The target was a helix-turn-helix protein from Chitinophaga: MAGKKSEKLDQEYYKRLGKRIKDLRISAGYKNADFFAYDHGIGRSQYSEYERGKDMRLSTLRKLAVAHGITVDVLLKGLA

The starting binder was an antibody Fv: VH: QVQLQQSGPELVRPGASVKMSCKASGYTFIYRGMHWVKQRPGQALEWIGMIIPRSGRTTLNQKFRGKATLNVDKSSNTAYMQLSSLTSEDSAVYYCARVYQGLDYWGQGTTLTVSS VL: DIQMTQSPASLSASVGETVTITCRASENIEKYLTWYQQKQGKSPQLLVYNAKNLAEGVPSRFSGSGSGTQFSLKINSLQPEDFGGYFCQHIKDSPRTFGGGTKLEVK

Predicted starting complex, target first:
């Protein structure tokens, strides 16, 4: 049961990150998630899943930080 | 320091075109969208549109289709707006503004006066 | 187009008072509302993004609230530098429409 509780906390963190990423996309002027993914070299089907809380590779996280002109630490600030 | 330096005031006749500029510094230009906003004296702000510098993709308020054209020059970190077929209704202050969680840095504005 | 109805259009208050300005969206804009301050003759400055988040350097006497279609900006204990214009804007969709503005004047 401890591993299941930890997995749920991880999923809640990924969902908070996904919401942050959606907020940043909308703020950046991308109404369409596919256009954002295309412009920044992120797989379009995978990108929509990241916004919904799918876990991502560090390389994808770095692409997102670059796409928004920030560092990874700034992207993750306040999510914990 | 993030700065958006806009071109100087313009006085033009009806029917002419004008092109104003917004030079960005203090951040990586291609990573942030650039928005344009109109404000006539004593009136509310009016959103004209935006451009994504990396791709050149634009989104315009339908009210400004055929009126405003947005471009960027990535090599000089400069955004441009051209206004065509000018009338007295186009007399206003025009702002450029960078976006990151809202329009967080604004230029000083370019005053356009359309006078017969 | 999503219309933003801002009220009141003007408001008189004294230093030290608390004021509230409201914006109503014609459609659900979730949390995607921004607030700006514009002092006379100056460019707008960002105050609040995503309804509730203070922009960098904005004093804590400012606070934003609301979601969906109803939003408020509250300024506690007004300071002399707080008088001026205030505008809301949604960023949910295009066009990114502004509210009509509120002029906050010293009584």
């Amino acid at each position: 049961m401890a591993g299941k509780k930890s997995e749920k906390l991880d999923q809640e963190y990924y969902k908070r990150l996904g919401k942050r990423i959606k907020d940043l996309r909308i703020s950046a002027g991308y109404k369409n998630a596919d256009f954002f993914a295309y412009d920044h070299g992120i797989g379009r089907s995978q990108y929509s899943e990241y916004e919904r809380g799918k876990d991502m590779r560090l390389s994808t996280l770095r692409k997102l930080a670059v796409a928004h002109g920030i560092t990874v630490d700034v992207l993750l600030k306040g999510l914990a | 320091q993030v700065q958006l330096q806009q071109s100087g005031p313009e006085l033009v006749r009806p029917g002419a075109s004008v092109k104003m500029s917004c030079k960005a510094s203090g951040y990586t230009f291609i990573y942030r969208g650039m928005h344009w906003v109109k404000q006539r004296p004593g009136q509310a702000l009016e959103w004209i549109g935006m451009i994504i510098p990396r791709s050149g993709r634009t989104t315009l308020n339908q009210k400004f289709r055929g009126k405003a054209t947005l471009n960027v020059d990535k090599s000089s970190n400069t955004a441009y707006m051209q206004l065509s077929s000018l009338t007295s209704e186009d007399s206003a202050v025009y702002y450029c503004a960078r976006v990151y969680q809202g329009l967080d840095y604004w230029g000083q504005g370019t005053t356009l006066t359309v006078s017969s | 187009d999503i219309q933003m109805t801002q009220s009141p259009a003007s408001l008189s208050a004294s230093v030290g008072e608390t004021v509230t300005i409201t914006c109503r969206a014609s459609e659900n804009i979730e949390k995607y509302l921004t607030w700006y301050q514009q002092k006379q003759g100056k460019s707008p400055q960002l105050l609040v993004y995503n309804a509730k988040n203070l922009a960098e350097g904005v004093p804590s006497r400012f606070s934003g609230s609301g979601s969906g279609t109803q939003f408020s900006l509250k300024i506690n204990s007004l300071q002399p530098e707080d008088f001026g214009g205030y505008f809301c804007q949604h960023i949910k969709d295009s066009p990114r429409t502004f509210g009509g503005g509120t002029k906050l004047e010293v009584k």

The site comprised a helix bearing D23, L24, I26 and S27, the G29–K31 loop, and nearby residues around D39 and V66–I70. Binder residues are labelled VH or VL, unlabelled residues belong to the target, and numbering is sequential along each chain. All structures and outcomes here were computed, not measured.

## Variant 1: VH 52 and 54

Mutating VH I to F at position 52 and R to K at position 54 came out ahead in the prediction, giving a new working design. The contacts did not explain why: VH F52 only grazed Y30, where isoleucine had packed, and VH K54 lost arginine's faint contacts.

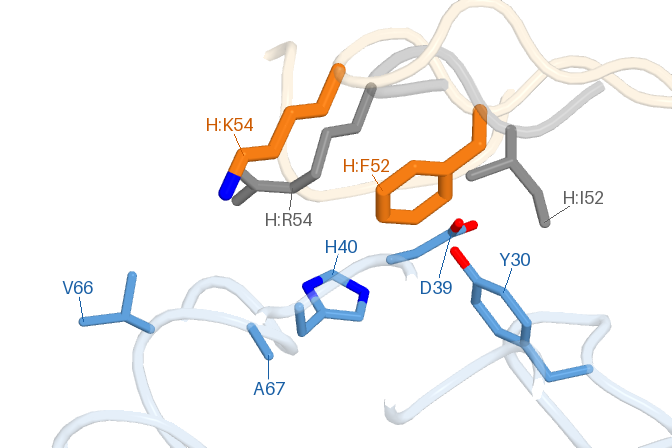
VH I52F and R54K near Y30, D39 and H40, with old side chains gray, new ones orange and target residues blue. Only one of the repeated predictions is pictured each time, with dashes for its possible hydrogen bonds; some don't hold up in repeat predictions, and the text doesn't count them.

## Variant 2: VH 32 and 52

VH R to S at position 32 and F to L at position 52 had a negative predicted effect and were dropped. Leucine packed against Y30, but serine lost arginine's hydrogen bond to the H68 backbone, possibly the costlier change.

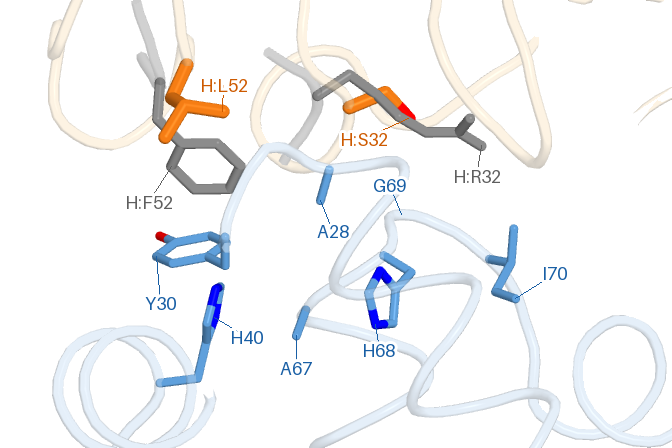
VH R32S and F52L near Y30, H68 and G69.

## Variant 3: VH 31 and VL 32

With Y to I at VH position 31 and Y to L at VL position 32, the variant fell far behind in the prediction. Isoleucine lost V66, leucine lost tyrosine's packing and hydrogen bond with D23, and the VL K31 salt bridge to D23 disappeared. Either mutation could have been responsible, and neither was kept.

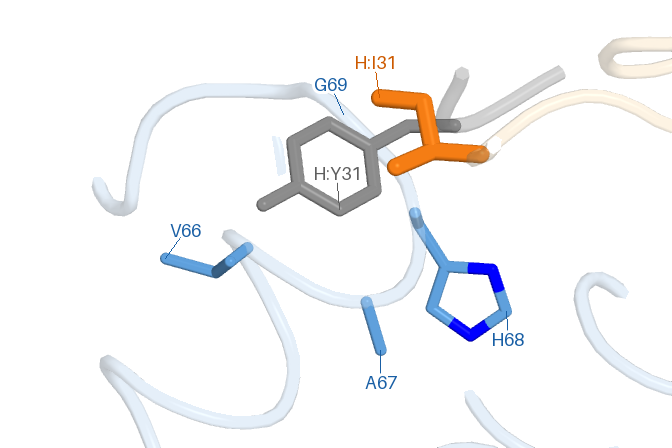
VH Y31I beside V66 and G69.

## Variant 4: VL 91 and 93

VL I to V at position 91 and D to L at position 93 made binding far less likely, by the model, and were discarded. The shorter valine no longer rested against S27, and uncharged leucine could not replace aspartate's salt bridge to K31.

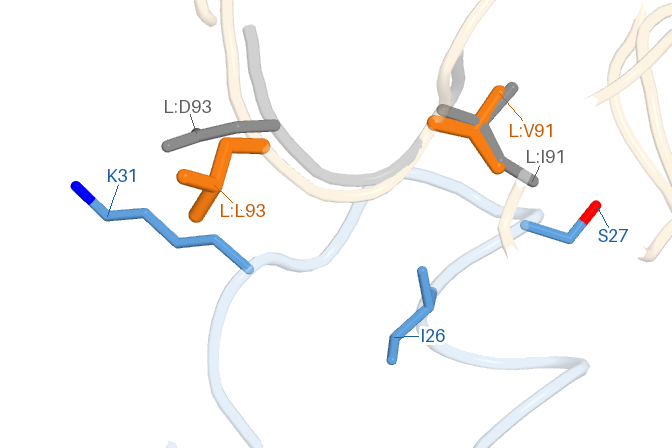
VL I91V and D93L near I26, S27 and K31.

## Variant 5: VH 99 and 101

VH V to N at position 99 and Q to T at position 101 left the prediction about level, so the working design stood. Asparagine gained a hydrogen bond to the S27 backbone, perhaps offsetting threonine's poorer contact with L24 and a lost bond between the VH G102 backbone and S27.

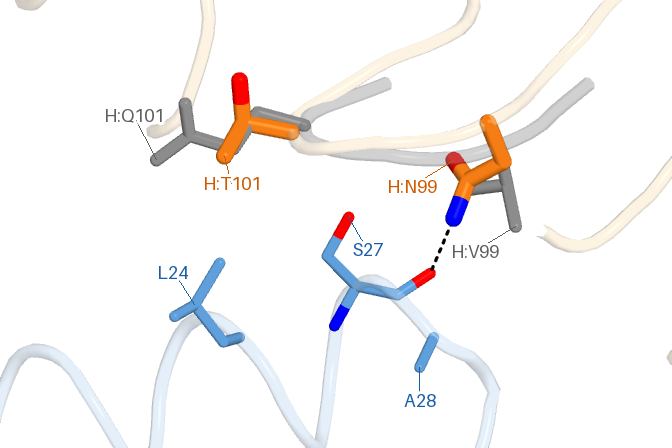
VH V99N and Q101T near L24, S27 and A28.

## Variant 6: VH 32

The predicted effect of VH R to H at position 32 was positive, and it joined the working design. Histidine kept the hydrogen bond to the H68 backbone and added packing against G69. Its compact ring probably suited the surface left open by a glycine.

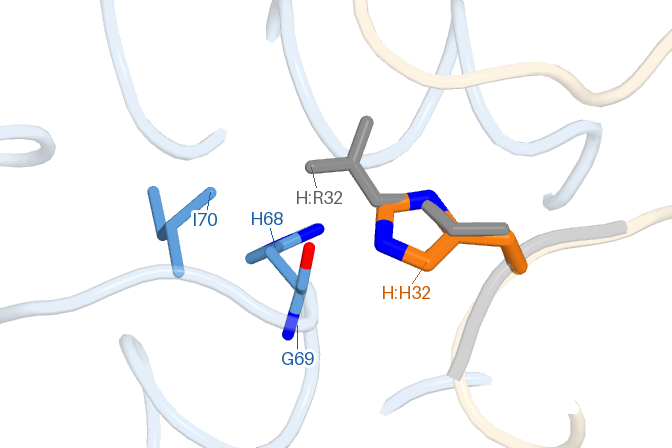
VH R32H beside H68, G69 and I70.

## Variant 7: VL 31 and 94

VL K to Y at position 31 and S to F at position 94 came out ahead in the prediction and were carried forward. Tyrosine traded lysine's D23 salt bridge for packing and hydrogen bonds with both K19 and D23. Phenylalanine reached G29 where serine had made no lasting contact, although VH M50 lost its own contact there. Both rings plausibly helped by covering more surface.

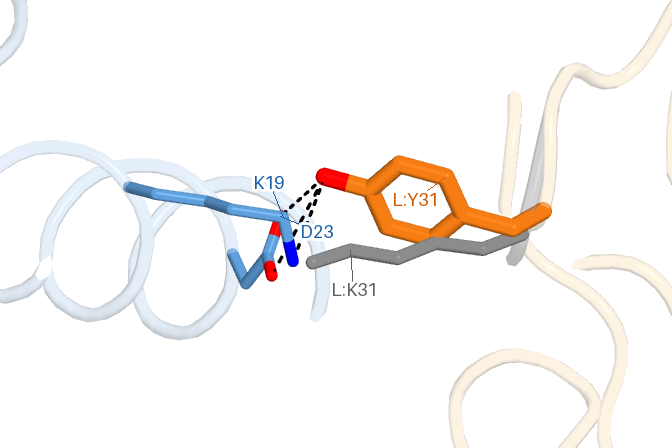
VL K31Y beside K19 and D23.

## Variant 8: VL 32 and 96

By the model, VL Y to R at position 32 and R to E at position 96 made binding more likely, and both were kept. VL R32 replaced a hydrogen bond to D23 with a salt bridge. VL E96 gave up arginine's bonds to the I26 and S27 backbones and took over the K31 salt bridge from VL D93. Matching these charges, along with new K31 contacts from VL I91 and VL F94, apparently outweighed the losses, which included two VH backbone bonds to S27.

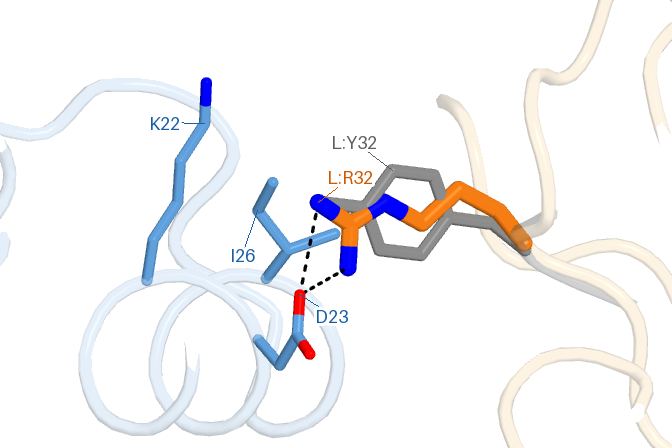
VL Y32R near K22, D23 and I26.

## Variant 9: VH 52 and 100

VH F to H at position 52 and Y to F at position 100 had a roughly neutral predicted effect and were not adopted. VH H52 still lay against G29 and Y30, and VH F100 against L24 and I70, suggesting that ring packing mattered more than the tyrosine hydroxyl.

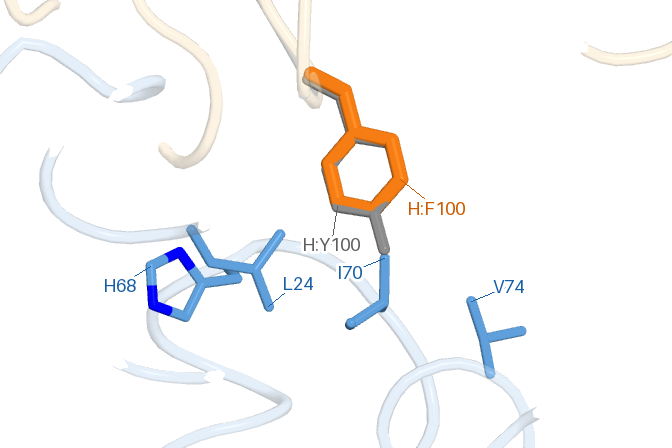
VH Y100F among L24, H68, I70 and V74.

## Variant 10: VH 32 and 52

VH H to Y at position 32 and F to N at position 52 put the variant far behind in the prediction and were dropped. The complex could not be modelled reliably, leaving no contacts to compare. Crowding near G69 or loss of the ring against Y30 were possible causes.

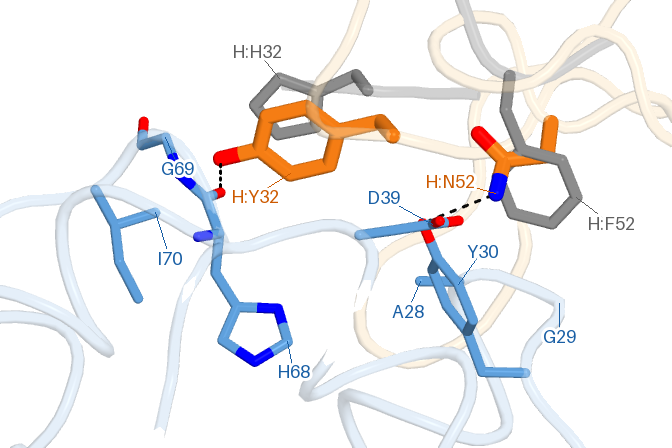
VH H32Y and F52N with G29, Y30, H68 and G69.

## Variant 11: VL 92 and 96

With VL K to Q at position 92 and E to Y at position 96, the variant was less likely to bind, by the model, and was set aside. VL position 92 only brushed K31 with either residue. Tyrosine forfeited glutamate's K31 salt bridge for glancing contacts with I26 and G29, the likelier cause.

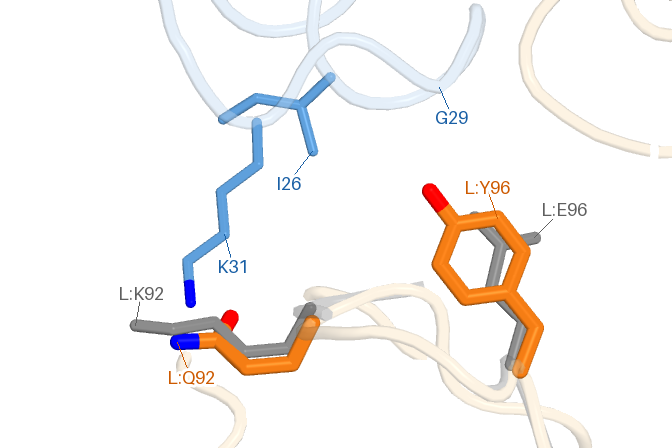
VL K92Q and E96Y near I26, G29 and K31.

## Variant 12: VH 50 and VL 32

M to S at VH position 50 and R to E at VL position 32 had a strongly negative predicted effect, and neither was kept. No dependable structure emerged. Glutamate may have repelled D23, arginine's former partner, while serine may have been too short to replace methionine against G29.

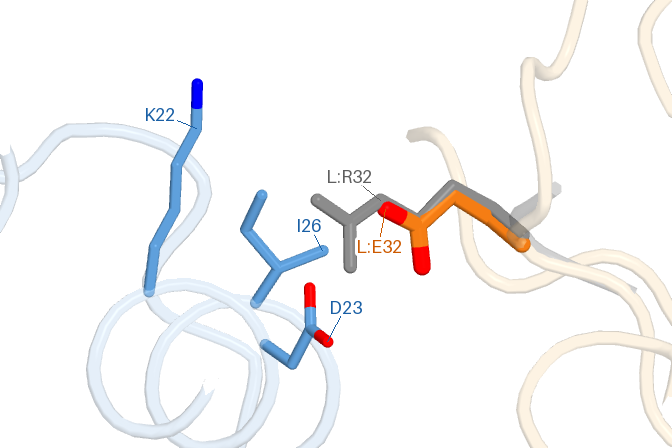
VL R32E near K22, D23 and I26, with the variant superimposed on the working design's pose.

## Variant 13: VH 32 and 55

VH H to G at position 32 and S to Y at position 55 came out far behind in the prediction and were discarded. Tyrosine packed against D39, which serine had only skimmed, and hydrogen-bonded to its backbone. That apparently could not offset glycine's loss of G69 packing and the reduced VL contacts with K19 and D23.

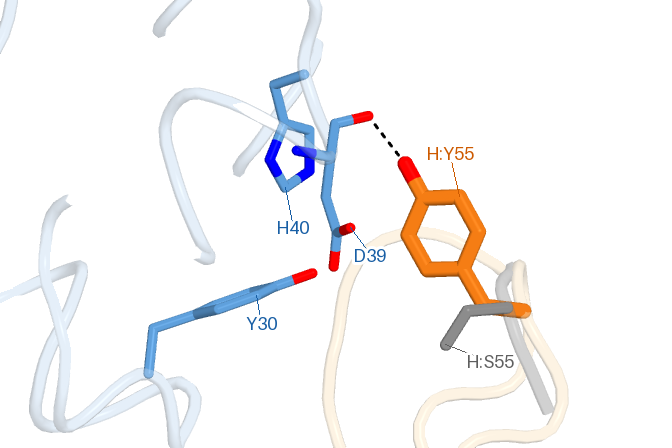
VH S55Y near Y30, D39 and H40.

## Variant 14: VH 99

VH V to W at position 99 made binding much less likely, by the model, so valine stayed. Valine had sat against A28, whereas tryptophan yielded no trustworthy placement. The large indole probably did not fit so close to the helix.

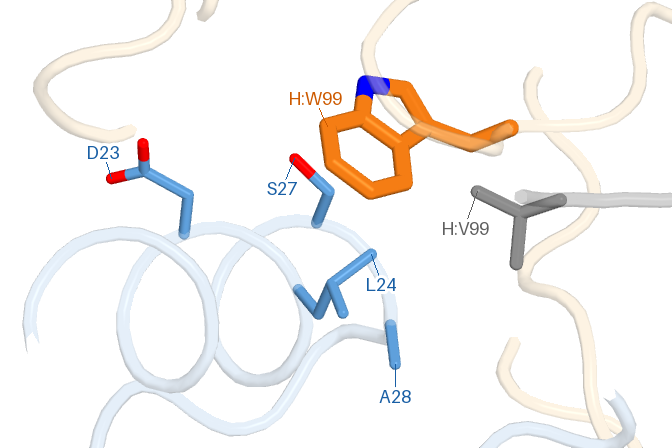
VH V99W with L24, S27 and A28.

## Variant 15: VH 32 and 99

For VH H to R at position 32 with V to R at position 99, the predicted effect was strongly negative, and the working design stood. The arginines hydrogen-bonded to the H68 and S27 backbones, respectively, but VH R99 brought a positive charge near K31, and packing elsewhere on V66, L24 and S27 was lost. Repulsion and crowding probably compounded the cost of undoing variant 6.

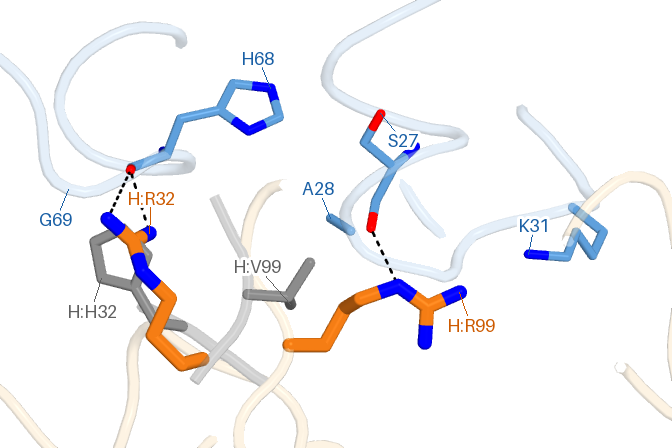
VH H32R and V99R near S27, K31, H68 and G69.

## What the target favored

The best design was variant 8, far ahead of the start in the prediction and with a confidently modelled interface. It carried F52, K54 and H32 in VH, and Y31, F94, R32 and E96 in VL: VH: QVQLQQSGPELVRPGASVKMSCKASGYTFIYHGMHWVKQRPGQALEWIGMIFPKSGRTTLNQKFRGKATLNVDKSSNTAYMQLSSLTSEDSAVYYCARVYQGLDYWGQGTTLTVSS VL: DIQMTQSPASLSASVGETVTITCRASENIEYRLTWYQQKQGKSPQLLVYNAKNLAEGVPSRFSGSGSGTQFSLKINSLQPEDFGGYFCQHIKDFPETFGGGTKLEVK

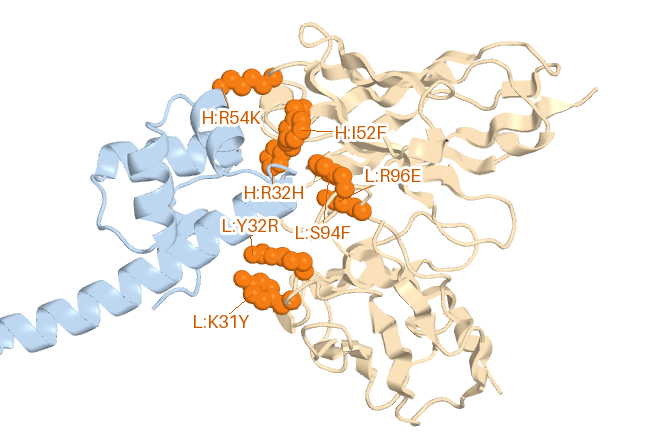
The final complex, with the target pale blue, the binder pale orange and mutated side chains as orange spheres.

In VL, the predictions favored complementary charges: arginine at position 32 facing D23 and glutamate at 96 facing K31. Beside them, they favored tyrosine at 31 against K19 and D23, and phenylalanine at 94 against G29 and K31. These mutations arrived in pairs, so their individual contributions remained unknown.

In VH, the predictions favored close packing: histidine at position 32 against G69, rings at 52 against Y30 and at 100 against L24 and I70, and a small residue at 99 beside A28. The best design also retained VH Y31 on V66, VH M50 on G29, VL I91 on S27 and the VH R57 salt bridge to D39.

The predictions argued most directly against bulk at VH position 99. Paired mutations also suggested avoiding like charges near D23 or K31, and avoiding shorter side chains where packing was already established. An added hydrogen bond did not by itself ensure better predicted binding.